# Shaping a two-helix minibinder against a DUF2218 protein

A lysine stands out on the helical face of the DUF2218 domain-containing protein from Sedimenticola thiotaurini, offering both a charged tip and a long nonpolar stem. The starting design, a 64-residue minibinder, met the tip with a glutamate and the rest of the side chain with two hydrophobic residues.

Target sequence: MMTVTHIATGTGDIYLKKLCHYFARQVPATYSGTKARIEFPFAPCYIDIDQRQMKISIETDNQDALTEAENRLTEQLARLTQQDASTIRWVRSEPL

Starting binder: NNLKKLYKKLKKIKKFIKRQIIIVHYKIKRSGDSEEYEEMQDILFDIELRLDELIDIVKEELSQ

In silico complex, binder last:
């Protein structure tokens, strides 16, 4: 199962650094340029940014862990963007 | 009371730190690589995180 969110932002480069810095206190997290990787124990989380948006994706067969990761990331994304958590949408799909 | 005053001051300090993070970020982008500014930004990120922890503690105390 894969889950993906897209955050429309022109400041994705700052958000990418902040997310990595926040999670690096608990798990390995690295970034280079427009990409980042956060090493959750159940699966890696990938962040990709461009000038207009930030994409965050996770793939795992552990549905409970996936839900928990979505919730944790949503909390931090709402804090970063100063938006209500309900505006952050995750789309789940089976990878091909 | 003193906890409410502290809460308000911490929120103002956080706002100032967030602004400095943005200023330093754009200095890095404009000037190219700068080890000094990258280190400064990392320290500012740490300060913001620790401020958030303290703000959460004070907020919890105020709710009791």
């Amino acid at each position: 199962m894969m889950t993906v969110t897209h955050i429309a932002t022109g400041t994705g480069d700052i958000y990418l650094k902040k997310l990595c810095h926040y999670f690096a206190r608990q798990v390995p997290a690295t970034y280079s340029g427009t990409k980042a990787r956060i090493e959750f124990p159940f699966a890696p989380c990938y962040i990709d940014i461009d000038q207009r948006q930030m994409k965050i994706s996770i793939e795992t067969d552990n549905q409970d862990a996936l839900t928990e990761a979505e919730n944790r990331l949503t909390e931090q994304l709402a804090r970063l963007t100063q938006q209500d958590a309900s505006t952050i949408r995750w789309v789940r799909s089976e990878p091909l | 009371n003193n906890l409410k005053k502290l809460y308000k001051k911490l929120k103002k300090i956080k706002k100032f730190i967030k602004r400095q993070i943005i200023i330093v970020h754009y200095k890095i982008k404009r000037s190219g690589d700068s080890e000094e500014y990258e280190e400064m930004q990392d320290i500012l990120f740490d300060i913001e995180l620790r401020l958030d922890e303290l703000i959460d503690i004070v907020k919890e105390e105020l709710s009791q």

All structures and binding outcomes described here came from computation, and none was measured. Each variant was made from, and compared with, the best design so far, called the baseline. Edits always refer to binder residues.

## K14->Q + D42->F

Binder K14 had no steady target contact, and D42 only grazed target H21. Should these edits be adopted, the prediction ran, the target would be held more tightly. Q14 remained unengaged, while F42 packed against target H21. Ring against ring plausibly helped, although neither edit was tested alone. Both were kept.

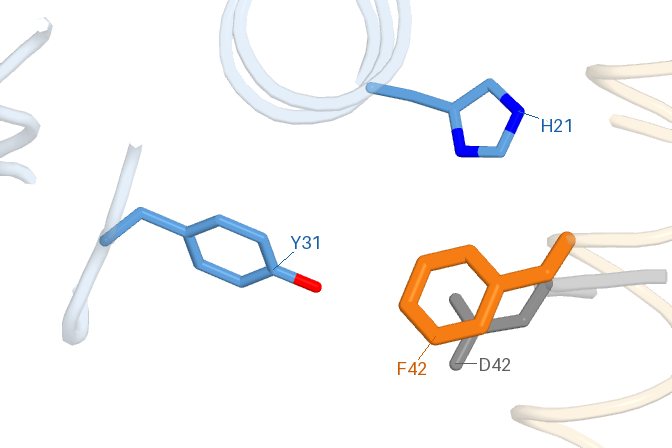
D42->F beside target H21 and Y31, with the old side chain gray, the new one orange and target residues blue. Only one of the repeated predictions is pictured each time, with dashes for its possible hydrogen bonds; a bond that most other predictions lack is treated as absent in the text.

## I21->F + D52->Y

Binder I21 rested on target K18, and D52 brushed target R79. For this variant, predicted affinity fell, and the baseline stood. F21 reached target I14 and K18, and Y52 packed against target R79 and hydrogen-bonded to its backbone, but binder D46 lost its bond to target H21. The two rings may have unsettled neighboring contacts.

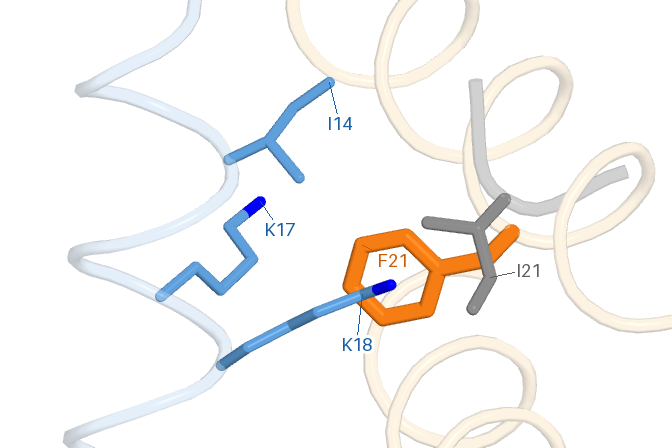
I21->F with target I14, K17 and K18.

## H25->K + I28->G

Binder H25 hydrogen-bonded to target D13 and lay against target I14 and K17, the last of which I28 skimmed. Modelled affinity was far lower, and the edits were dropped. No reliable binding arrangement emerged. Lysine may have been repelled by target K17, and glycine may have weakened the first helix.

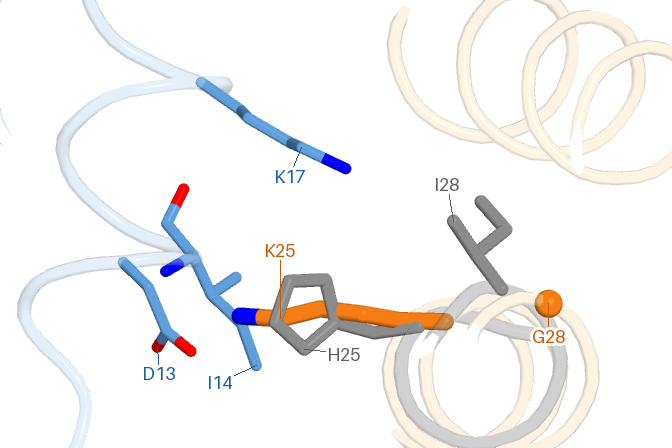
H25->K + I28->G laid onto the baseline pose, near target D13, I14 and K17.

## K18->N + F45->M

Binder K18 sat close to the target's own K18, while F45 covered target K17, K18 and H21. The variant's computed affinity increased, making it the baseline. N18 hydrogen-bonded to target K18, M45 kept the phenylalanine's partners, and binder D52 gained a salt bridge to target R79. Trading repulsion for a hydrogen bond probably helped, though flexible methionine may also have contributed.

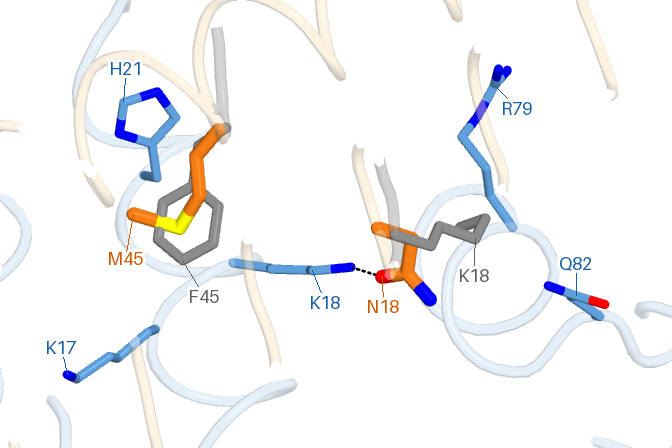
K18->N + F45->M with target K17, K18, H21, R79 and Q82.

## F42->N + D56->E

Binder F42 lay against target H21, and D56 formed a salt bridge with target R79. With these edits, the target was expected to be held about equally tightly, so the baseline stayed. N42 scarcely reached H21, and E56 had no steady partner. Neither original contact appeared essential in this setting.

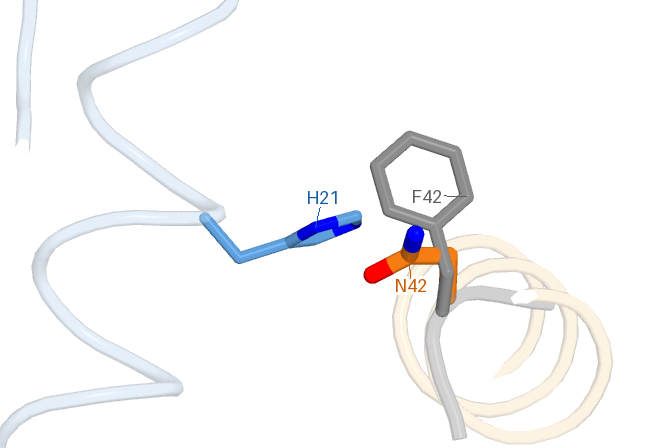
F42->N beside target H21.

## I21->T + D52->A

Binder I21 packed against target K18, and D52 paired with target R79. Predicted affinity fell relative to the baseline, which was retained. T21 only brushed target I14 and K18, while A52 touched R79 without a salt bridge. Threonine was probably too small and polar to cover the lysine stem, but the two effects were not separated.

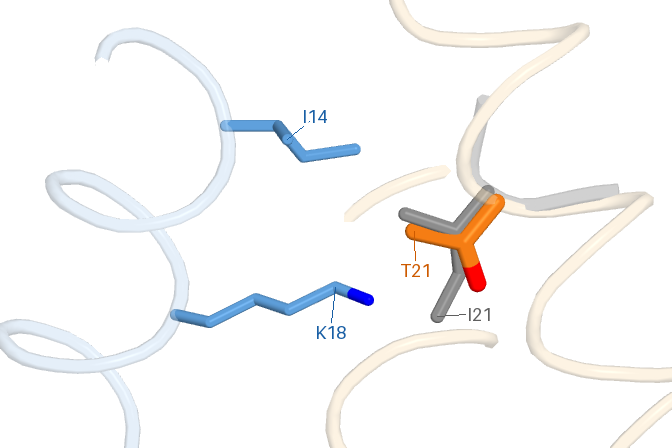
I21->T with target I14 and K18.

## E53->D

Binder E53 formed a salt bridge with target R25. Modelled affinity after the edit was similar, and glutamate stayed. D53 made the same bridge, suggesting that this pairing tolerated a shorter side chain.

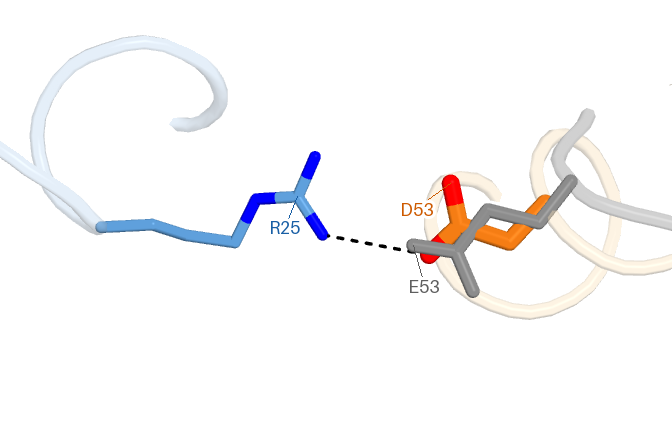
E53->D beside target R25.

## M45->R + D46->Y

Binder M45 lay across target K17, K18 and H21, and D46 shared a backbone hydrogen bond with that histidine. The variant's predicted affinity decreased sharply, and it was discarded. The complex could not be modelled with confidence. Arginine beside two target lysines was a likely liability, although the bulky tyrosine could also have interfered.

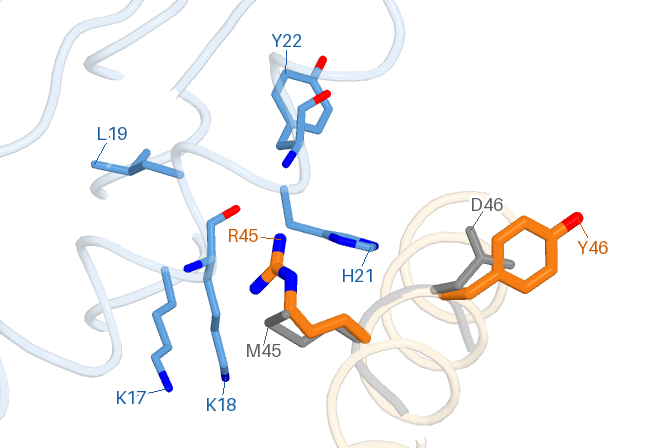
M45->R + D46->Y laid onto the baseline pose, with target K17, K18, L19, H21 and Y22.

## L49->Q + D52->L

Binder L49 contacted target H21 and Y22, while D52 packed and paired with target R79. With both replaced, the target was predicted to be held more tightly, and the edits were carried forward. Q49 stayed against Y22 and hydrogen-bonded to target Q76, L52 lay along R79, and binder K11 gained a bond to target Q82. The new bonds and nonpolar packing apparently outweighed the lost salt bridge.

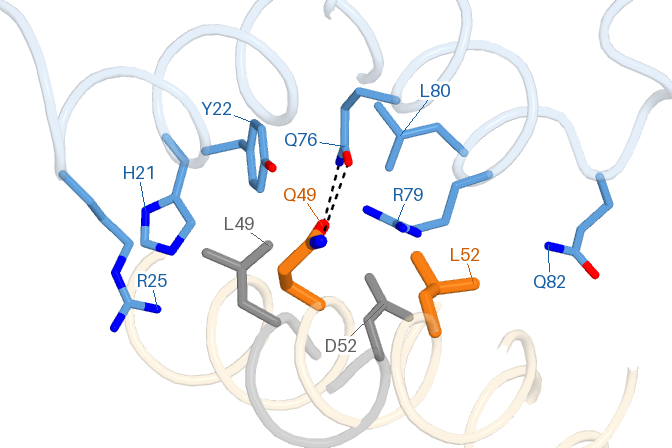
L49->Q + D52->L with target H21, Y22, R25, Q76, R79, L80 and Q82.

## L62->I

Binder L62, near the end of the second helix, had no lasting target contact. For this variant, computed affinity stayed level, and the baseline was unchanged. I62 was equally unengaged, consistent with a conservative swap outside the interface.

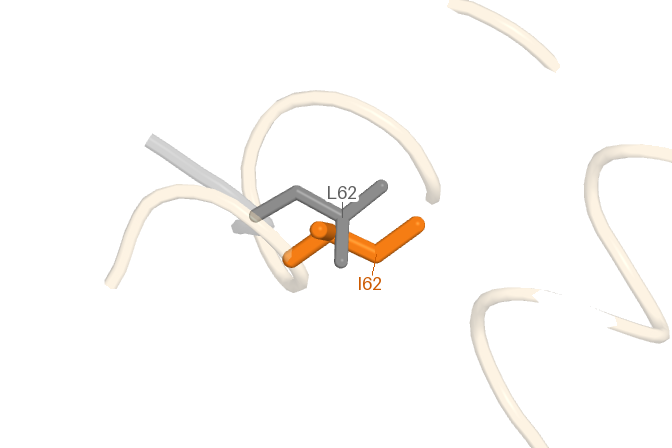
L62->I, with no target residue close enough to draw.

## I22->W + Q49->F

Binder I22 rested on target I14, and Q49 linked target Y22 and Q76. Predicted affinity was far lower, and neither edit was kept. W22 touched target T11 and I14, and F49 touched target Y22 and R25, but the hydrogen bonds to target Q76 and Q82 disappeared. Added aromatic surface seemed a poor substitute for them.

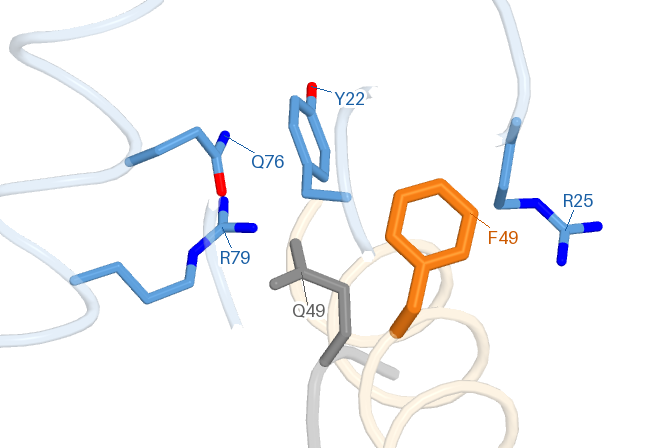
Q49->F with target Y22, R25, Q76 and R79.

## H25->D

Binder H25 hydrogen-bonded to target D13 and also packed against target I14 and K17. The variant's modelled affinity increased, and it became the baseline. D25 kept the I14 contact and formed a salt bridge with K17. That attraction presumably exceeded the cost of approaching the acidic D13, which binder K29 may have partly offset.

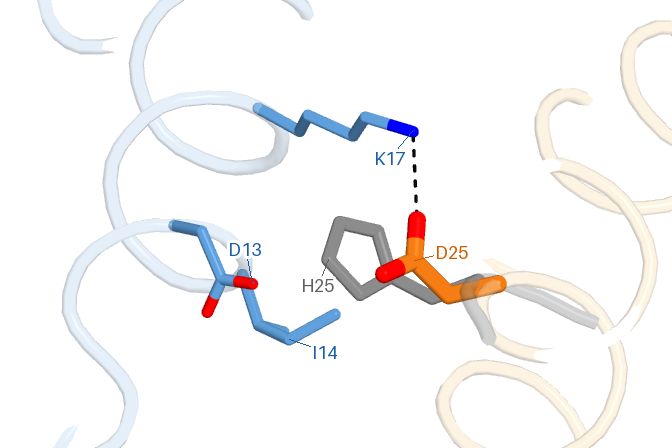
H25->D with target D13, I14 and K17.

## K11->H + I55->A

Binder K11 hydrogen-bonded to target Q82, which I55 only grazed. Were these edits adopted, the predicted hold on the target would be about the same, so the baseline remained. H11 preserved the bond, and A55 made no steady contact. Another polar side chain could apparently serve at position 11.

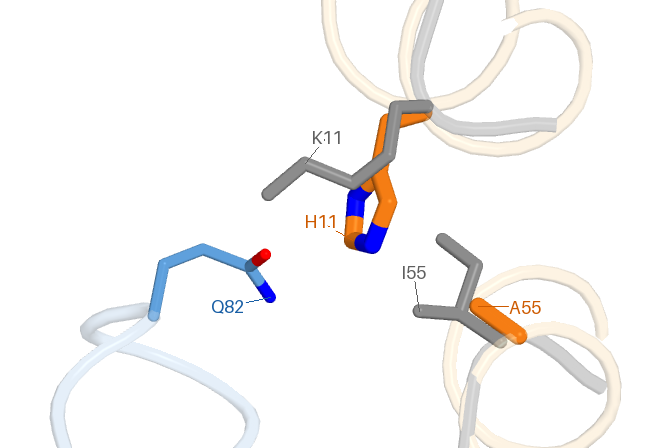
K11->H + I55->A near target Q82.

## I21->S

Binder I21 still lay against target K18. For the serine variant, predicted affinity fell steeply, and isoleucine was retained. S21 hardly reached target I14 or K18, and farther away, binder Q49 and L52 lost contact with target Q76 and L80, respectively. This single edit suggested that aliphatic packing here steadied the wider interface.

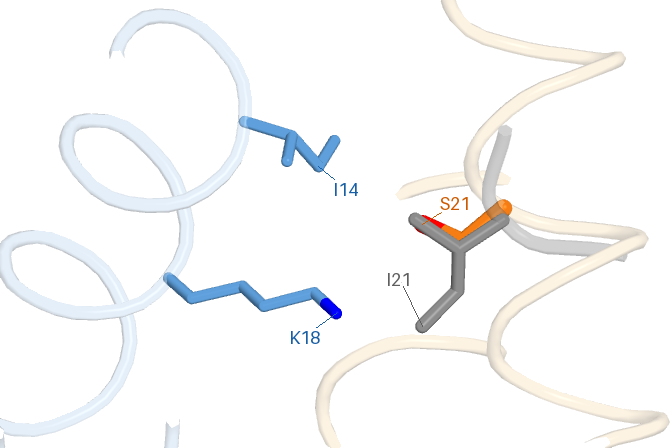
I21->S with target I14 and K18.

## D25->N + D56->E

Binder D25 and D56 formed salt bridges with target K17 and R79, respectively. Computed affinity was far lower, and the baseline stood. N25 hydrogen-bonded to target D13 and K17, E56 merely brushed R79, and binder Q49 lost its bond to target Q76. Because D56->E had been tolerated earlier, the lost charge at position 25 was the likelier cause, though that earlier variant differed in other ways.

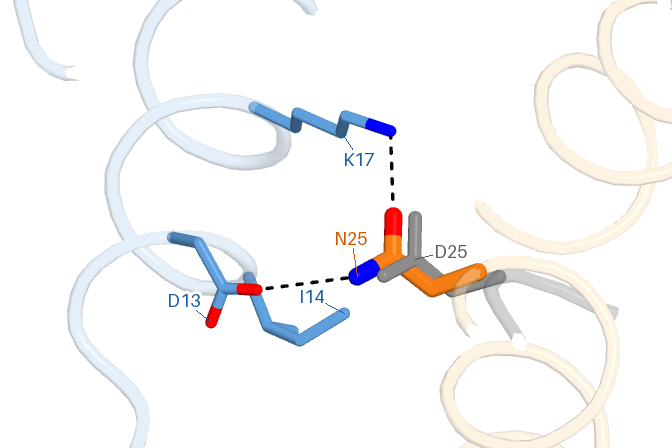
D25->N with target D13, I14 and K17.

## N18->Y

Binder N18 hydrogen-bonded to target K18. The variant's predicted affinity decreased, and asparagine stayed. Y18 only skimmed target T11 and K18, while binder I21, M45 and L52 lost packing against target K18, H21 and L80, respectively. The large ring probably shifted the fit as well as forfeiting the bond.

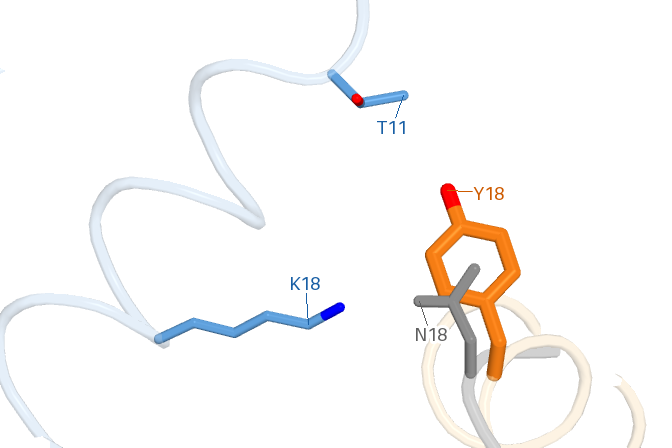
N18->Y with target T11 and K18.

## The resulting design and the target's preferences

The best design overall was the H25->D variant, carrying K14->Q + K18->N + H25->D + D42->F + F45->M + L49->Q + D52->L. Its predicted affinity was far above that of the starting binder, and its interface was modelled with confidence.

Final binder: NNLKKLYKKLKKIQKFINRQIIIVDYKIKRSGDSEEYEEMQFILMDIEQRLLELIDIVKEELSQ

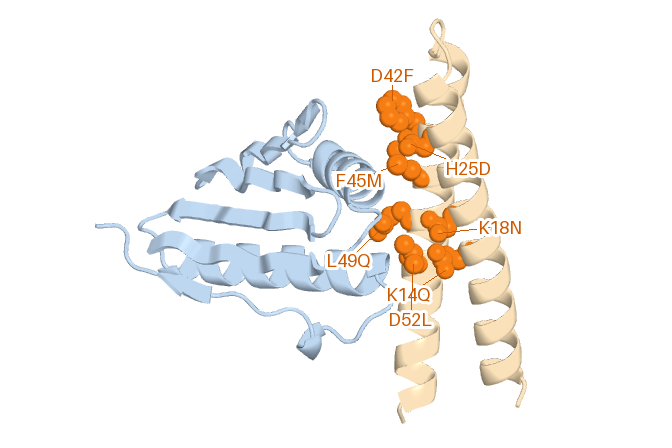
The final complex, with the target pale blue, the binder pale orange and side chains that differ from the start as orange spheres.

On the binder's first helix, the predictions favored complementing the target's adjacent lysines: aspartate at position 25 for target K17, and for target K18 a small, neutral hydrogen-bonding group at 18 with isoleucine at 21. Single edits supported all three choices. Binder K29, Q41 and E48 added polar contacts but were never varied.

On the second helix, where the evidence came from paired edits, the predictions favored methionine at 45 across the target's lysines and H21, glutamine at 49 between target Y22 and Q76, and leucine at 52 against target R79 and L80. Binder positions 11, 42, 53, 55 and 62 tolerated the substitutions tried.

The predictions argued against small polar residues at 21 and tyrosine at 18. With less certainty, they also disfavored losing the acid at 25, placing positive charge at 25 or 45, and adding aromatic bulk at 21, 22, 46, 49 or 52.